Single mutations in a minibinder against alpha-ribazole phosphatase

The target is alpha-ribazole phosphatase from Chitinophaga, in the form of the sequence below, which may be one domain of the protein.

Target sequence: MELYFVRHAKPEIAPGTCYGQLDVPLAAGYSAIHDEIFASLGQVDKVYTSPLQRCLLLASHLSAAYVADERLKELNFGEWEGMKWEEIDRALMDHWGAHYISSGPPAGESLQDLVNRLDAFLKDLVVSEKVVIVTHAGVIRAARHLLEGKALNEIMAEKINYGGIYTFNLL

The first parent is a 77-residue minibinder.

Starting binder sequence: MKLEDLPLEERKKVGKEIIKKYAKKYDETGAAESAMEVYNSSRILVKAAAYENDEKAKKKLIKISDKYGKKILDELG

This is the structural model for those sequences.
């Protein structure tokens, strides 16, 4: 099975604003990027997507029969969602920055929580020849851990580009 | 051993080395991990500077931590 993880196009949000599951819109110009992704992927058997609009718009461009799944959402940043940097408590940010694998933001998710829900999604995945998953940077990093065996402290080393396509081959 | 657990003079030395290394690595890669390493180390050194009443070092380190904290938010969304 060829499995393609695709990060949504650039969102319209002010720099230094925390968002994960906050349902932010796409920045202008996304249609051209969606066309490039469609051309690059070719014909696909199945499209799964995060239900957030920045992913749904791409998924609907790729397939009329896409399947949305809540487990494909970005990390839940909890109480920090929509906050600007200046509004976030520094002591809590310091703790999270040092312990993000096992600890989440207040009322949010840890990286391990995100990994666990992606693992559950992958275990439920119906095998097809070519599958596309439209999702977010944190989920793609978790996929490298689950599917390529990268350590959780190593998956943050790579930049995940807006509109980037990340391929995994499953037997 | 964690950076914050080192003796004060070693903590300052190692923390500055981490900041320099990962700030350079962030400039090269844009990876969120590199920004997080700079953020975490600079915040630990802010506490060290505050303990020593070194206001110049404290202000400089706060500016570094704020710069990279904003970059973390921009990279993780």
């Amino acid at each position: 099975m060829e499995l393609y993880f695709v990060r949504h196009a650039k969102p319209e949000i002010a720099p230094g604003t925390c968002y994960g599951q906050l349902d932010v819109p796409l920045a202008a110009g996304y249609s051209a990027i969606h066309d490039e992704i469609f051309a690059s992927l070719g014909q696909v058997d199945k499209v799964y997507t995060s239900p957030l609009q920045r992913c749904l718009l791409l998924a609907s461009h790729l397939s009329a029969a896409y399947v949305a799944d809540e487990r494909l959402k970005e990390l839940n940043f909890g109480e920090w969602e929509g906050m600007k940097w200046e509004e976030i408590d520094r002591a809590l940010m310091d703790h999270w920055g040092a312990h993000y694998i096992s600890s989440g933001p207040p009322a949010g998710e840890s990286l391990q929580d995100l990994v666990n829900r992606l693992d559950a999604f992958l275990k439920d995945l119906v095998v097809s020849e070519k599958v596309v998953i439209v999702t977010h940077a944190g989920v793609i990093r978790a996929a490298r851990h689950l599917l390529e065996g990268k350590a959780l402290n190593e998956i943050m080393a790579e930049k995940i580009n807006y509109g980037g396509i990340y391929t995994f081959n499953l037997l | 051993m964690k950076l914050e657990d080192l003796p004060l003079e070693e903590r300052k030395k190692v923390g500055k080395e981490i900041i320099k290394k990962y700030a350079k690595k962030y400039d090269e890669t844009g990876a969120a991990e590199s920004a997080m390493e700079v953020y975490n180390s600079s915040r630990i050194l802010v506490k060290a500077a505050a303990y020593e009443n070194d206001e110049k070092a404290k202000k400089k380190l706060i500016k570094i931590s704020d710069k990279y904290g904003k970059k973390i938010l921009d990279e993780l969304g």

Every structure and every outcome described here was computed by a structure prediction model, and none has been tested by experiment.

We began with N40R, in the binder's second helix. This variant was predicted to bind better than the parent, so it became the new parent. In the old design, the side chain of Asn40 hydrogen-bonded to the backbone of the target's Gly97. Arg40 lost that bond and held no steady contact with the target in its place. Nearby, the binder's Tyr39 and Arg43 also lost some packing, while Asp66 and Lys70 gained a little on Trp85 and Gly16. These contacts do not explain the improvement, and it is safer to say so than to invent a role for the arginine.

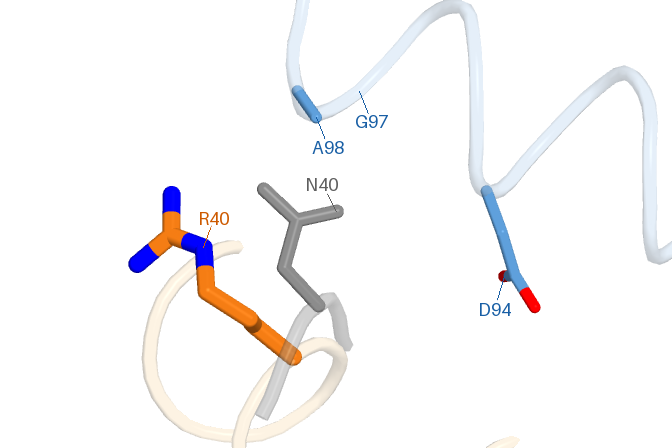
N40R, with the old side chain in gray, the new one in orange and the target's Asp94, Gly97 and Ala98 in blue. Dashes in these pictures mark polar contacts in a single prediction; some don't hold up in repeat predictions, and the text doesn't count them.

The next variant carried S65T, at the start of the binder's third helix. It was predicted to bind about as well as the parent, and the parent stayed as it was. Ser65 only grazed the target's Trp85, and Thr65 did the same. The mutation adds one methyl group and keeps the hydroxyl, so a small effect is unsurprising at a position with so little contact.

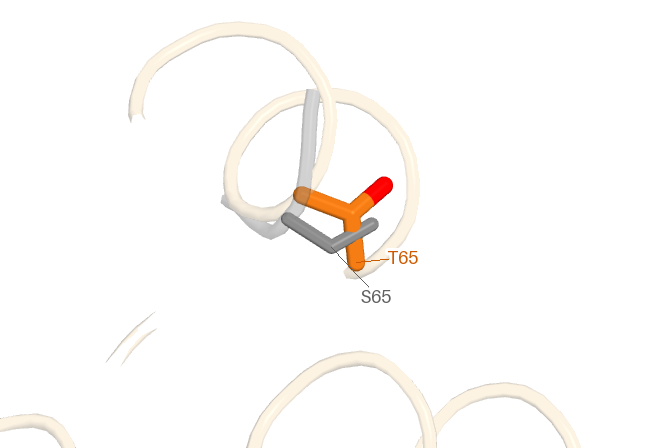
S65T, where no target residue lies close enough to be drawn.

Then came L76E, near the end of the third helix. This variant was predicted to bind far worse, and we kept the parent. Leu76 had packed against the target's Phe77, Trp96 and Met156, which are all nonpolar or aromatic. With Glu76, the model no longer settled on a dependable placement for the binder, so there are no new contacts to interpret. The likely reason is that a charged side chain is a poor match for such greasy neighbors.

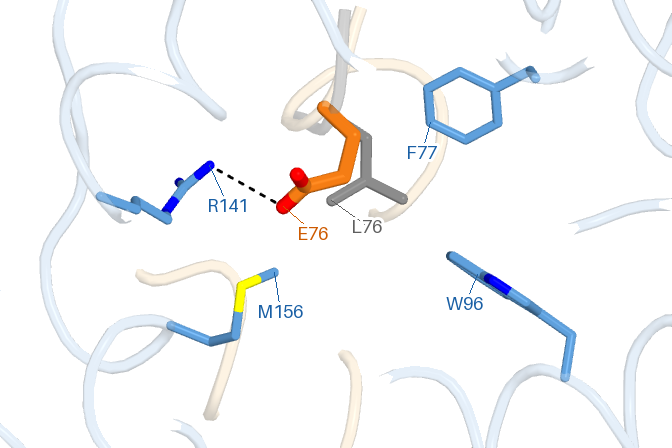
L76E, with the target's Phe77, Trp96, Arg141 and Met156.

K70Q changed another position on the third helix. It too was predicted to bind far worse than the parent, and it was dropped. Lys70 had packed on the target's Gly16 and Trp85 and formed a salt bridge with Glu86. Glutamine is polar but uncharged, so it cannot make that salt bridge. Here again the predicted complex lost its definition. Losing the positive charge opposite Glu86 probably mattered, although one substitution cannot separate charge from shape.

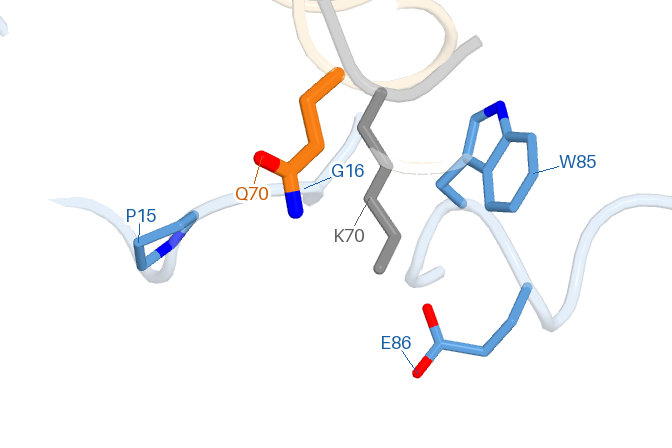
K70Q, with the target's Pro15, Gly16, Trp85 and Glu86.

G77S altered the binder's last residue, in the loop after the third helix. The variant was predicted to bind better, and it replaced the parent. Gly77 had offered only a hydrogen bond from its backbone to the target's Arg7. Ser77 gave that up, but it packed on Cys18 and Phe77 of the target, its side chain hydrogen-bonded to the backbone of Tyr19, and its own backbone paired with that of Gly20. The gain may well come from the small polar side chain, which glycine lacks.

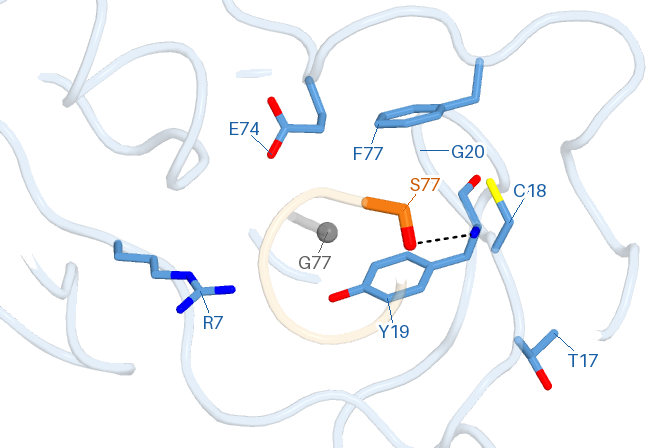
G77S, with the target's Arg7, Thr17, Cys18, Tyr19, Gly20, Glu74 and Phe77.

With Ser77 now in the parent, the next variant was L73E, in the middle of the third helix's contact surface. It was predicted to bind far worse, and the parent stayed. Leu73 had packed on the target's Cys18, Trp85 and Ile88. Glu73 left the model without a trustworthy arrangement of the two proteins. As with L76E, the simplest inference is that a negative charge does not suit a nonpolar patch.

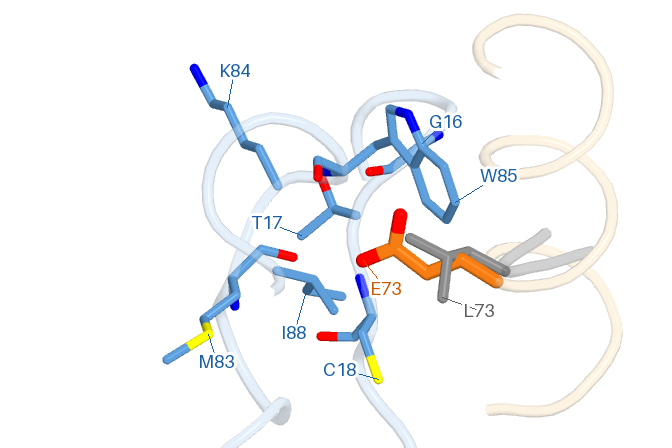
L73E, laid onto the earlier design's pose, with the target's Gly16, Thr17, Cys18, Met83, Lys84, Trp85 and Ile88.

A32P came next, at the beginning of the second helix. This variant was predicted to bind better than the parent and was carried forward. Ala32 had made only slight contact with the target's Met156. Pro32 lightly touched Arg141, Met156, Glu158 and Lys159. Met36 of the binder gained packing on Met156, but the backbone of Glu75 lost a hydrogen bond to Arg141. The broader nonpolar surface of proline may help a little, yet contacts this light leave much of the improvement unexplained.

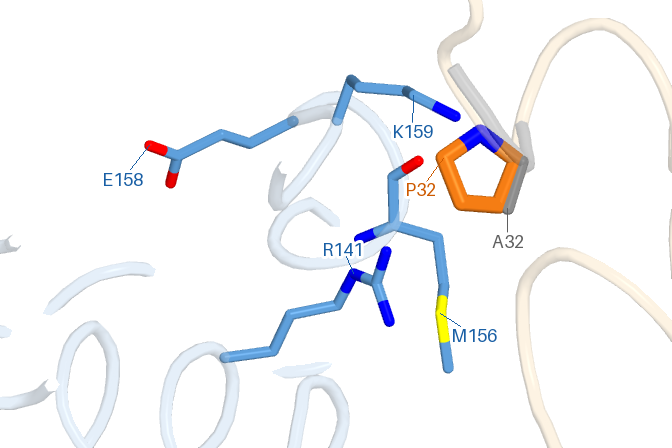
A32P, with the target's Arg141, Met156, Glu158 and Lys159.

The parent now held Arg40, Ser77 and Pro32. Against it we set R43P, in the second helix. The variant was predicted to bind worse, so the parent was unchanged. Arg43 had packed on the target's Arg90 and Asp94 and formed a salt bridge with Asp94. Pro43 merely brushed Asp94. Tyr39 picked up packing on Asp94, and the side chain of Arg40 bonded to the backbone of Gly97, but neither was enough to offset the change. Loss of the positive charge beside Asp94 is a reasonable explanation.

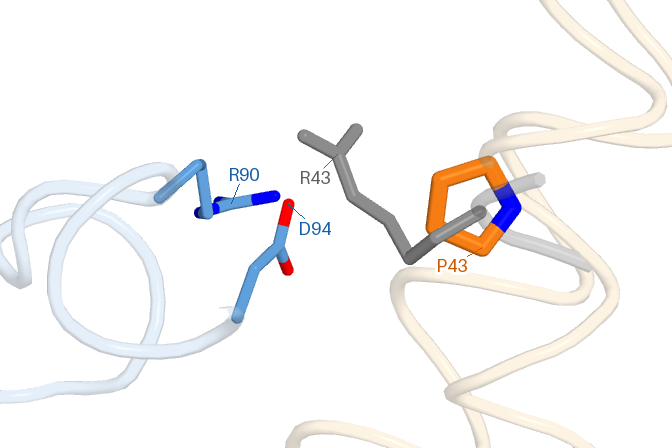
R43P, with the target's Arg90 and Asp94.

The same position was then tried with the opposite charge, as R43E. This variant was also predicted to bind worse than the parent, and it was not kept. Glu43 did find a partner: it packed on the target's Arg90 and formed a salt bridge with it. However, it gave up the salt bridge with Asp94 and placed a second negative charge close to that residue. That repulsion probably outweighed the new attraction.

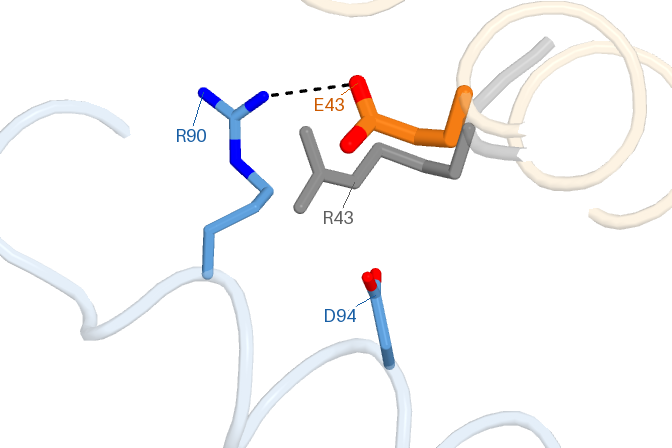
R43E, with the target's Arg90 and Asp94.

E33V replaced a charged residue near the start of the second helix with a nonpolar one. It was predicted to bind about as well as the parent, which therefore stayed in place. Glu33 packed on the target's Met156 and Ala157, and its backbone hydrogen-bonded to the backbone of Met156. Val33 kept all of this. The glutamate's charge had no listed partner on the target, which fits the lack of any clear effect when it was removed.

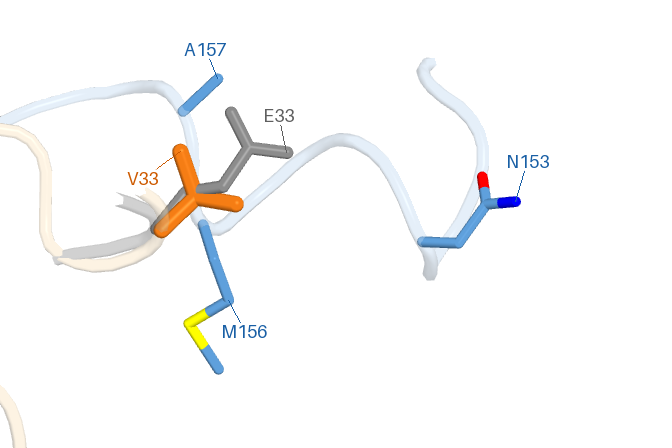
E33V, with the target's Asn153, Met156 and Ala157.

M36Y sat one turn further along the same helix. The variant was predicted to bind worse, and the parent was retained. Met36 had packed on the target's Tyr100 and Met156. Tyr36 left both and instead packed on Gly97, with its side chain hydrogen-bonded to the Gly97 backbone. The new hydrogen bond apparently did not make up for the lost nonpolar packing.

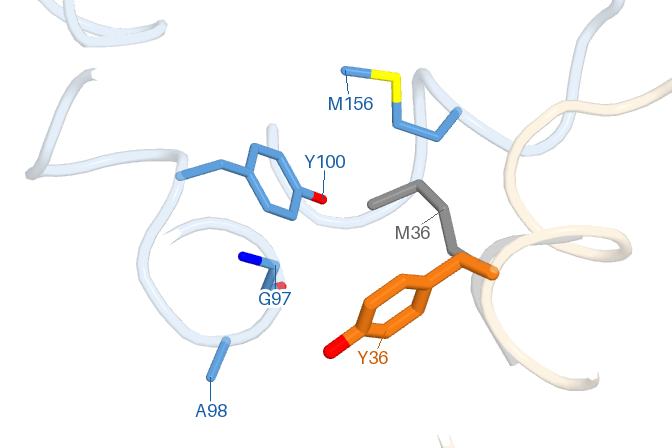
M36Y, with the target's Gly97, Ala98, Tyr100 and Met156.

D66M returned to the start of the third helix. It was predicted to bind worse than the parent and went no further. Asp66 had packed on the target's Trp85, hydrogen-bonded to it, and formed a salt bridge with Arg90. Met66 only skimmed Trp85 and Glu86. Methionine is larger and more nonpolar, but it has no charge to offer Arg90, and that is the likeliest cost.

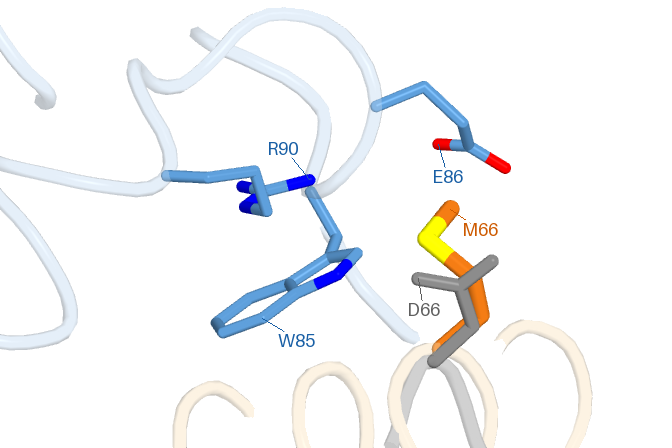
D66M, with the target's Trp85, Glu86 and Arg90.

I72F, also on the third helix, exchanged one nonpolar residue for a larger, aromatic one. The variant was predicted to bind worse, leaving the parent as it was. Ile72 had packed on the target's Met93, while Phe72 packed on Trp96. Around it, Met36 lost its packing on Tyr100 and Met156 and moved onto Gly97, and Asp66 lost packing on Trp85. The bulkier ring may have disturbed neighbors that were already well placed.

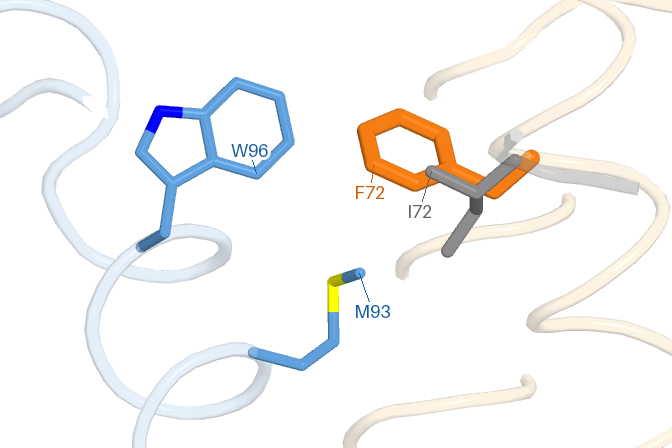
I72F, with the target's Met93 and Trp96.

E75Y was tested near the end of the third helix. It was predicted to bind far worse, and the parent was kept. Glu75 had packed on the target's Lys159 and formed a salt bridge with it. Tyrosine has no negative charge to give that lysine, and with Tyr75 the predicted complex was no longer well defined. The missing charge is a plausible cause, though the change in size could also contribute.

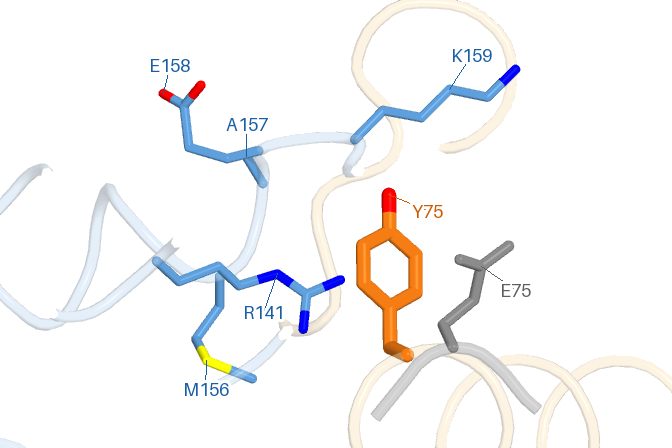
E75Y, with the target's Arg141, Met156, Ala157, Glu158 and Lys159.

G69V added a nonpolar side chain to the third helix. This variant was predicted to bind about as well as the parent, so it was not adopted. Gly69 had barely met the target's Trp85, whereas Val69 packed on both Trp85 and Arg90. Elsewhere, Asp66 lost its hydrogen bond to Trp85, Tyr39 lost packing on Trp85, and Met36 lost packing on Met156. The local gain and these losses may roughly cancel.

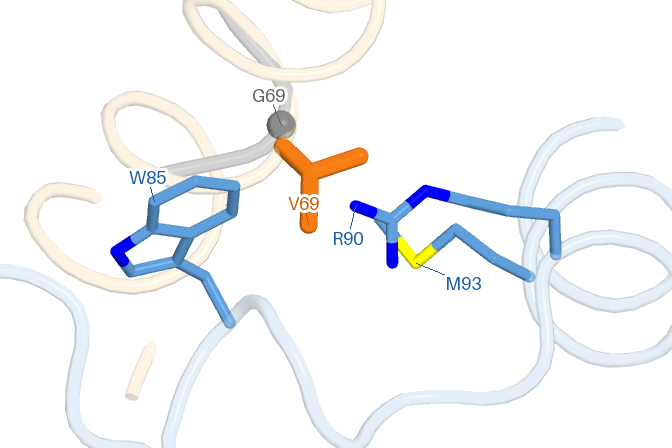
G69V, with the target's Trp85, Arg90 and Met93.

That was the last variant. The best design overall is the parent carrying N40R, G77S and A32P, and it was predicted to bind far better than the starting binder.

Final binder sequence: MKLEDLPLEERKKVGKEIIKKYAKKYDETGAPESAMEVYRSSRILVKAAAYENDEKAKKKLIKISDKYGKKILDELS

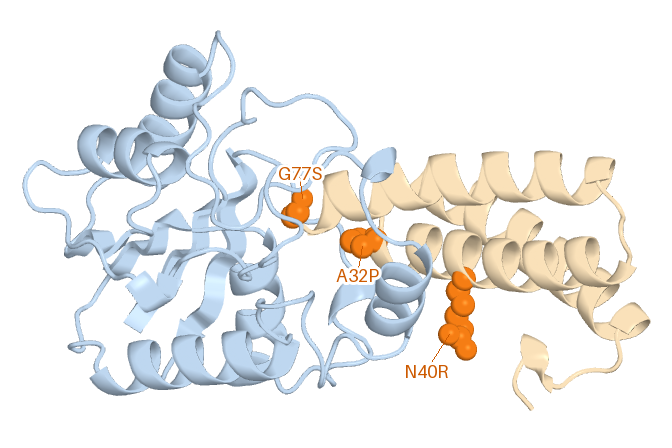
The whole final complex, with the target in pale blue, the binder in pale orange and the side chains that differ from the start as orange spheres.

What does this target want from a binder? The predictions favor a third helix that combines nonpolar and charged residues. Leu73 and Leu76 face nonpolar and aromatic target residues, and glutamate was strongly disfavored at both. Ile72 and Met36 also do best as they are, since an aromatic replacement was worse at each. Charges should match their partners: a positive Lys70 for Glu86, a negative Asp66 for Arg90, a negative Glu75 for Lys159, and a positive Arg43 for Asp94. At position 43, both a neutral and a negative residue were worse.

At the end of the chain, a small polar serine is favored over glycine. Pro32 and Arg40 are favored too, but their contacts do not fully show why, so they are weaker grounds for a general rule. Positions 33, 65 and 69 tolerated the one change tried at each. Tyr39 and Asp74 also contact the target in the final model, through Asp94 and the Gly16 backbone among others, but neither was mutated, so their importance remains open. Above all, the predictions advise against putting a negative charge among the nonpolar contacts or beside Asp94, and against removing a charge that already has an opposite partner on the target.